# Mutating a nanobody against a calponin-homology domain

The target is a calponin-homology (CH) domain-containing protein from *Rotaria sordida*.

Target sequence: MAQLGPSYGSLLANQRKIAAKRDPNLDREVQEWIEAIIGEKFPDIPYEDAIKDGVILCKLMNKLQPNAIPKYATSGGSFKLRENISLFQNAARDYGIAEAELFQSIDLFEKRNIPQVTRCLFAVAREARKHKFNGPLLASTMSQANTRESVGGK

Starting nanobody, numbered sequentially along the chain: QVQLAETGGGLVQPGGARTLSCAASESIPVPVAMGWYRQAPGKPRELVAEITSRGETYYGDSLKGRFTISRDNAANTVNLQMNNLAPEDTALYYCNAAYSAGRGFKDYWGQGTQVTVSS

Every structure and outcome here comes from computer prediction, with nothing measured in a laboratory.

## Step 1: R103G

R103G, in CDR3, gives much lower predicted affinity than the starting design. The arginine forms a salt bridge with target E99, hydrogen bonds to its backbone, and lies against target Q89, L102 and F103. With glycine, the model finds no reliable binding mode. A long, positively charged side chain appears to anchor the loop here, despite the like charge of target R93 nearby.

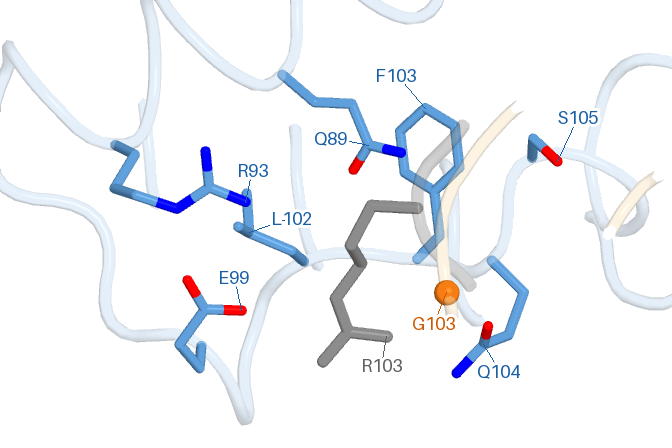
R103G superimposed on the earlier pose near target Q89, E99, L102 and F103, with the old side chain gray, the new one orange and target residues blue. Dashes in these pictures mark polar contacts in a single prediction; the text goes by what most predictions agree on, which may be fewer bonds.

## Step 2: I28V

Predicted affinity is higher with I28V, in CDR1, and this variant becomes the incumbent. Neither isoleucine nor the smaller valine makes a consistent contact with the target, so the interface does not explain the gain.

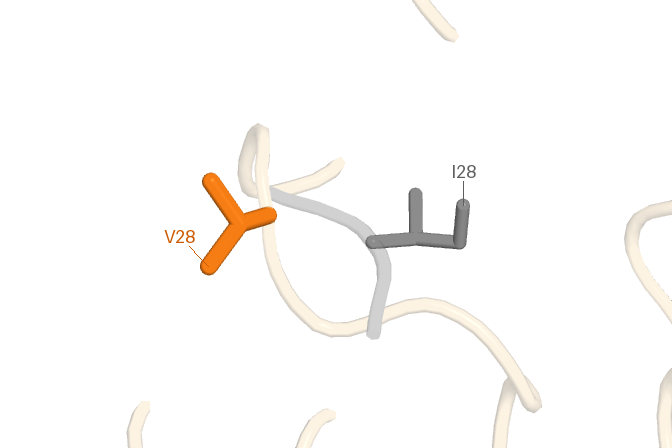
I28V, with no target residue close enough to draw.

## Step 3: Y58P

Y58P, in CDR2, also raises predicted affinity and joins I28V in the incumbent. The tyrosine only grazes target K52, and the proline only grazes target S78, while binder R103 loses its packing against target F103. The aromatic ring is evidently dispensable, but these contacts do not show why proline is better.

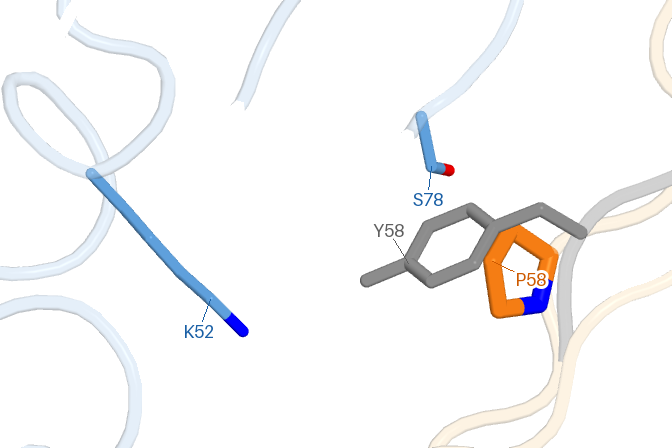
Y58P near target K52 and S78.

## Step 4: F105G

With F105G, in CDR3, predicted affinity is far lower. The phenylalanine rests against target R82, I85, S105 and F109, a patch offering an aromatic ring and aliphatic carbons to pack against. Glycine has no side chain to cover this surface, which probably explains why no dependable complex is predicted.

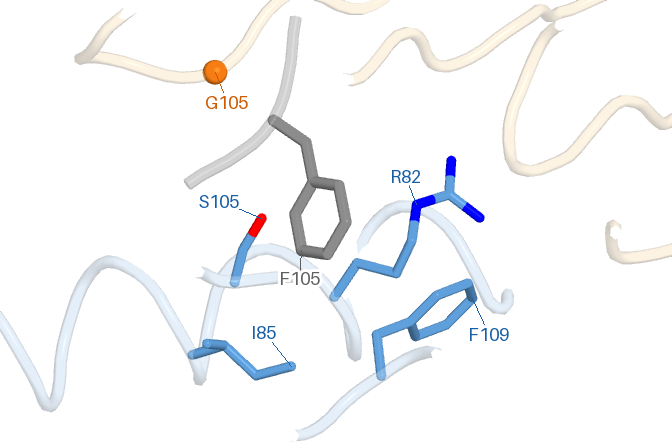
F105G superimposed on the earlier pose, with target R82, I85, S105 and F109.

## Step 5: F105L

F105L lowers predicted affinity sharply. Leucine still reaches target R82 and F109 and picks up I106, but it loses I85 and S105. Backbone hydrogen bonds from binder G102 to target S105 and from binder R103 to target Q89 also disappear. Hydrophobicity alone seems insufficient: the flat ring may help seat the surrounding loop.

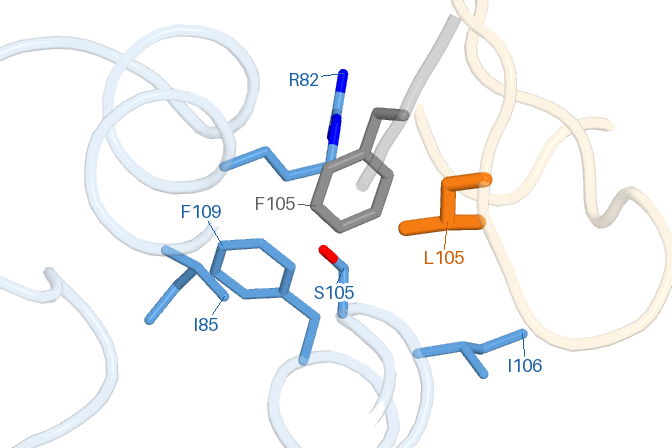
F105L among target R82, I85, S105, I106 and F109.

## Step 6: E56R/A98V/F105M

Combining E56R in CDR2 with A98V and F105M in CDR3 gives much lower predicted affinity. The nanobody shifts on the target. Binder position 56 trades its salt bridge with target K52 for one with E110, leaving a positive charge near K52. V98, like the alanine before it, hardly meets target R82.

Methionine misses target I85, and the same backbone hydrogen bonds are lost as with leucine. That resemblance makes F105M a suspect, although the mutations' effects cannot be separated.

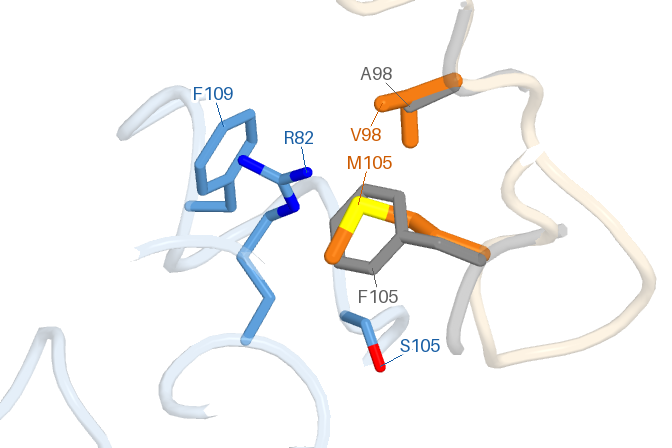
F105M and A98V near target R82, S105 and F109, with the old binder superimposed on the new pose.

## Step 7: S53G

S53G, in CDR2, leaves predicted affinity about the same, and the incumbent stays. Glycine gives up the serine's hydrogen bond to target E110, while binder R103 regains contact with target F103. The hydrogen bond either contributes little or is offset by that packing.

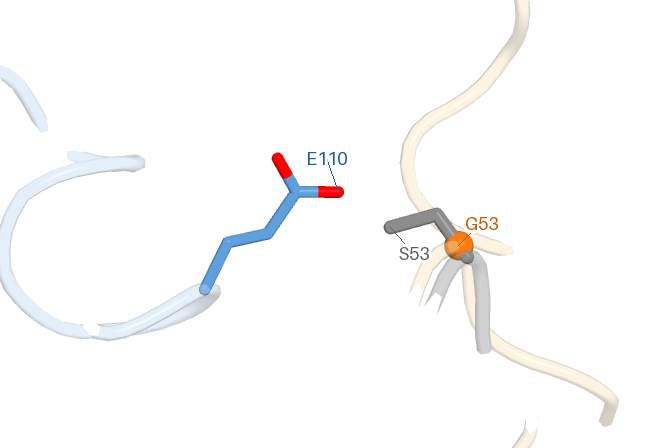
S53G beside target E110.

## Step 8: F105V

Predicted affinity is far lower for F105V. Of the phenylalanine's partners, valine keeps only target R82, losing I85, S105 and F109. Its short, branched side chain apparently cannot span the patch.

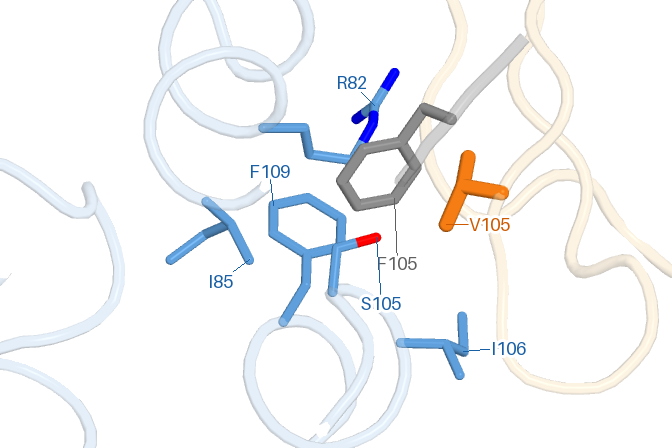
F105V with target R82, I85, S105, I106 and F109.

## Step 9: D107Y

The CDR3 mutation D107Y has lower predicted affinity than the incumbent. Tyrosine lies against target F79 and E83 and hydrogen bonds to E83. However, it removes the aspartate's salt bridge with target R82, and binder N96 loses its hydrogen bond to the same arginine. Satisfying that positive charge seems worth more than the new contacts.

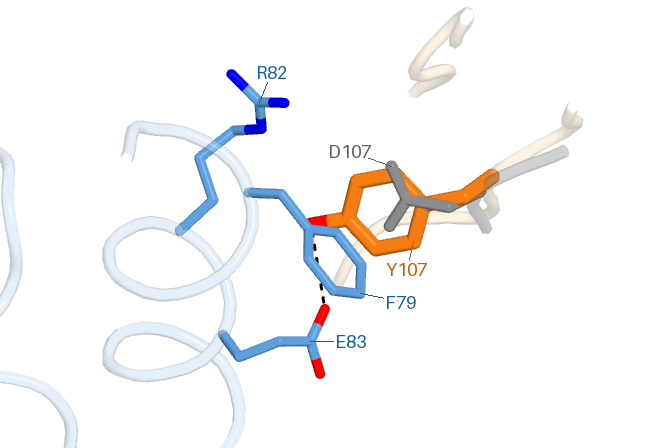
D107Y near target F79, R82 and E83.

## Step 10: S100Q

S100Q, also in CDR3, makes predicted affinity much lower. Serine only brushes target S105 and I106, whereas glutamine packs against I106. The loop's backbone hydrogen bonds rearrange: binder R103 replaces G102 as the partner of target S105 and lets go of target Q89. A lightly contacting residue can still matter, here perhaps because its small size leaves the loop room to settle.

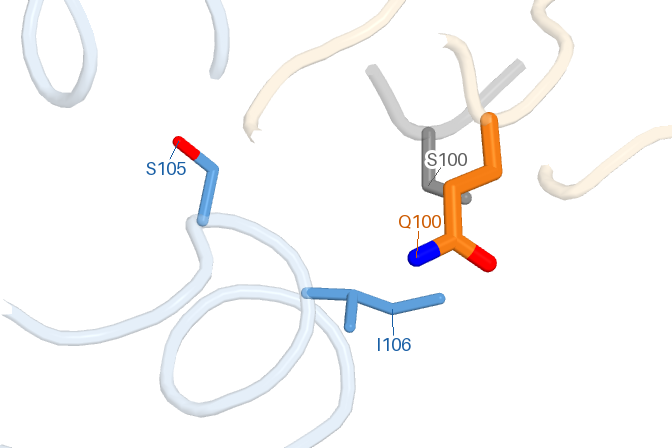
S100Q beside target S105 and I106.

## Step 11: S53I/R54T/S100F

S53I and R54T in CDR2, together with S100F in CDR3, leave predicted affinity far lower. No trustworthy binding mode emerges, so the new contacts are unknown. Isoleucine cannot reproduce the serine's hydrogen bond to target E110, and threonine lacks the reach of the arginine that lies along target E110 and K111. Bulk at binder position 100 may again disturb CDR3, but no single mutation can be blamed.

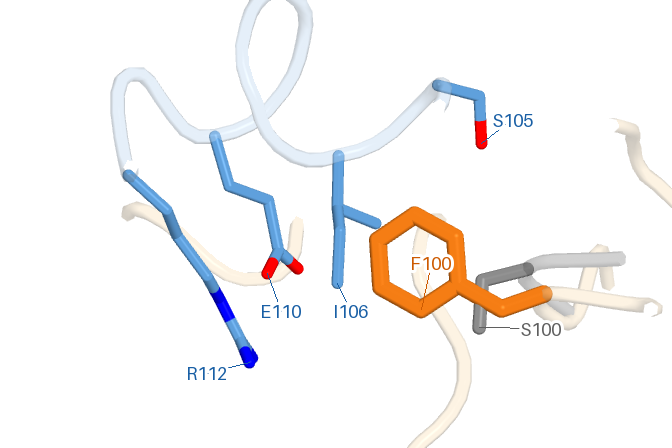
S100F superimposed on the earlier pose, near target S105, I106, E110 and R112.

## Step 12: R54K

Predicted affinity is essentially unchanged by R54K, which is not carried forward. Lysine preserves the arginine's packing on target E110 and the hydrogen bond to its backbone. It loses both the packing and the like-charge encounter with target K111, changes that may cancel. Either long, basic side chain appears to suit this CDR2 position.

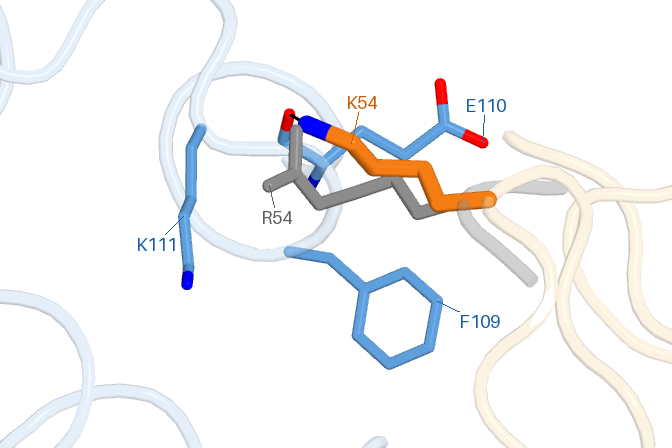
R54K near target F109, E110 and K111.

## Step 13: S53T/R103K/G104L

With S53T in CDR2 and R103K/G104L in CDR3, predicted affinity is higher, and all three enter the incumbent. Threonine retains the hydrogen bond to target E110. Lysine keeps the salt bridge with target E99, is no longer close to R93, and packs along L102, F103 and Q104. Leucine adds packing against target S86 while preserving the glycine's backbone hydrogen bond to target S105.

Nearby, binder A98 now packs against target R82, binder S100 hydrogen bonds to target S105, and the backbone of binder F105 bonds to target S86. The loop seems to fit more snugly, though the credit belongs to the combination.

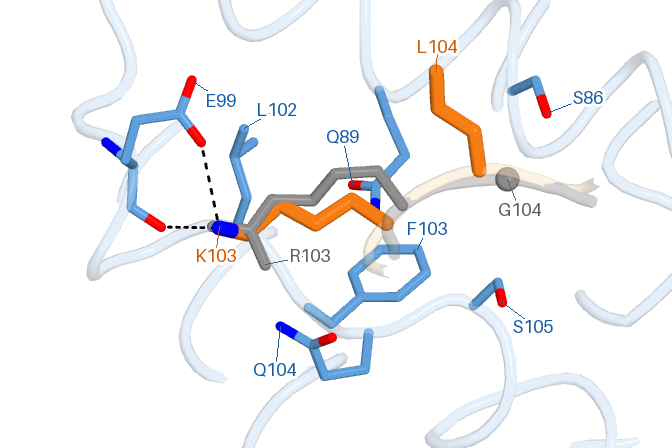
R103K and G104L among target S86, Q89, E99, L102, F103, Q104 and S105.

## Step 14: F105W

F105W brings a large drop in predicted affinity. Tryptophan is aromatic, yet the model cannot place this variant with confidence. Its double ring may be too large for the space that phenylalanine occupies among target R82, I85, S105 and F109.

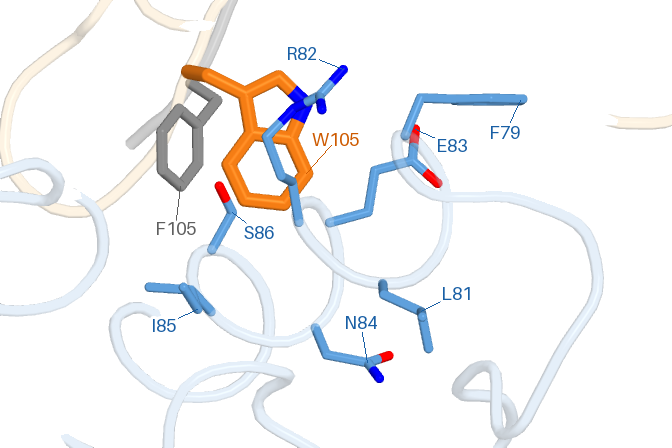
F105W superimposed on the earlier pose, near target F79, R82, I85 and S86.

## Step 15: F105E

For F105E, predicted affinity is again far lower. Glutamate could in principle pair with target R82, but no convincing complex results. Losing the ring and putting a charge beside the nonpolar target residues I85 and F109 is probably too costly.

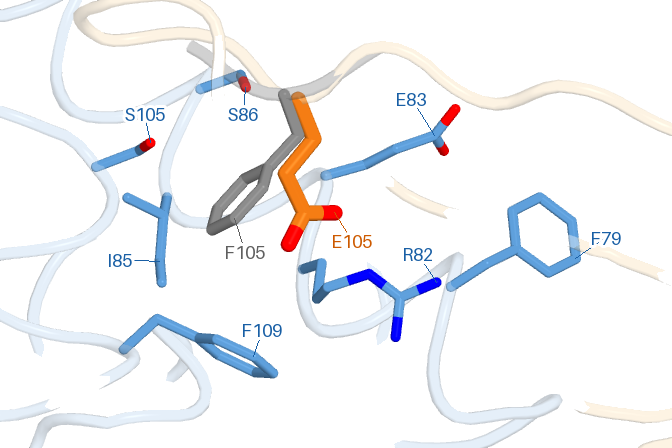
F105E superimposed on the earlier pose, near target R82, I85, S105 and F109.

## What this target wants from a binder

The best design is the incumbent from step 13, carrying I28V/S53T/Y58P/R103K/G104L. Its interface is modelled with confidence, and its predicted affinity is much higher than that of the starting nanobody.

Final sequence: QVQLAETGGGLVQPGGARTLSCAASESVPVPVAMGWYRQAPGKPRELVAEITTRGETPYGDSLKGRFTISRDNAANTVNLQMNNLAPEDTALYYCNAAYSAGKLFKDYWGQGTQVTVSS

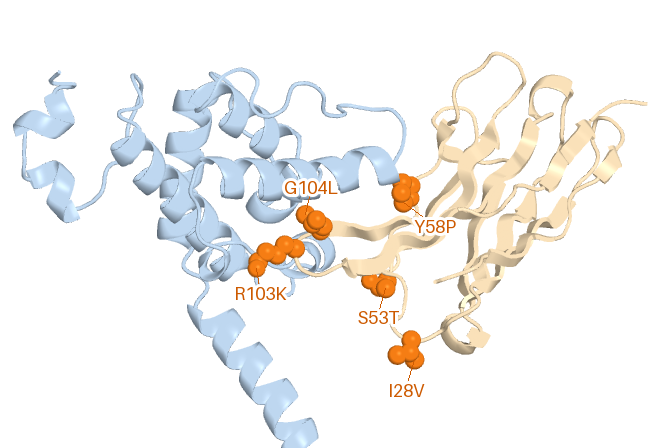
The final complex, with the target pale blue, the binder pale orange and side chains that differ from the start as orange spheres.

The predictions favor an interface built around CDR3. Binder position 105 needs phenylalanine against target R82, I85, S105 and F109, since smaller, aliphatic, larger and charged replacements all fare badly. Position 103 calls for a long, basic side chain reaching target E99, position 107 for aspartate pairing with target R82, and position 100 for a small residue such as serine. Leucine at 104 fits against target S86 as part of a favorable combination.

CDR2 appears more tolerant, accepting serine, glycine or threonine at 53 and arginine or lysine at 54, both beside target E110. V28 and P58 are favored for reasons the contacts leave unclear. The final model also pairs binder E50 with target R82 and binder E56 with target K52, and rests framework Y37 and W109 against target F79, though none of these is tested alone.

The predictions argue against replacing binder F105, enlarging binder S100, or giving up the salt bridges from CDR3 to target E99 and R82. New contacts do not appear to compensate when the loop loses its backbone hydrogen bonds from G102 to target S105 and from position 103 to target Q89.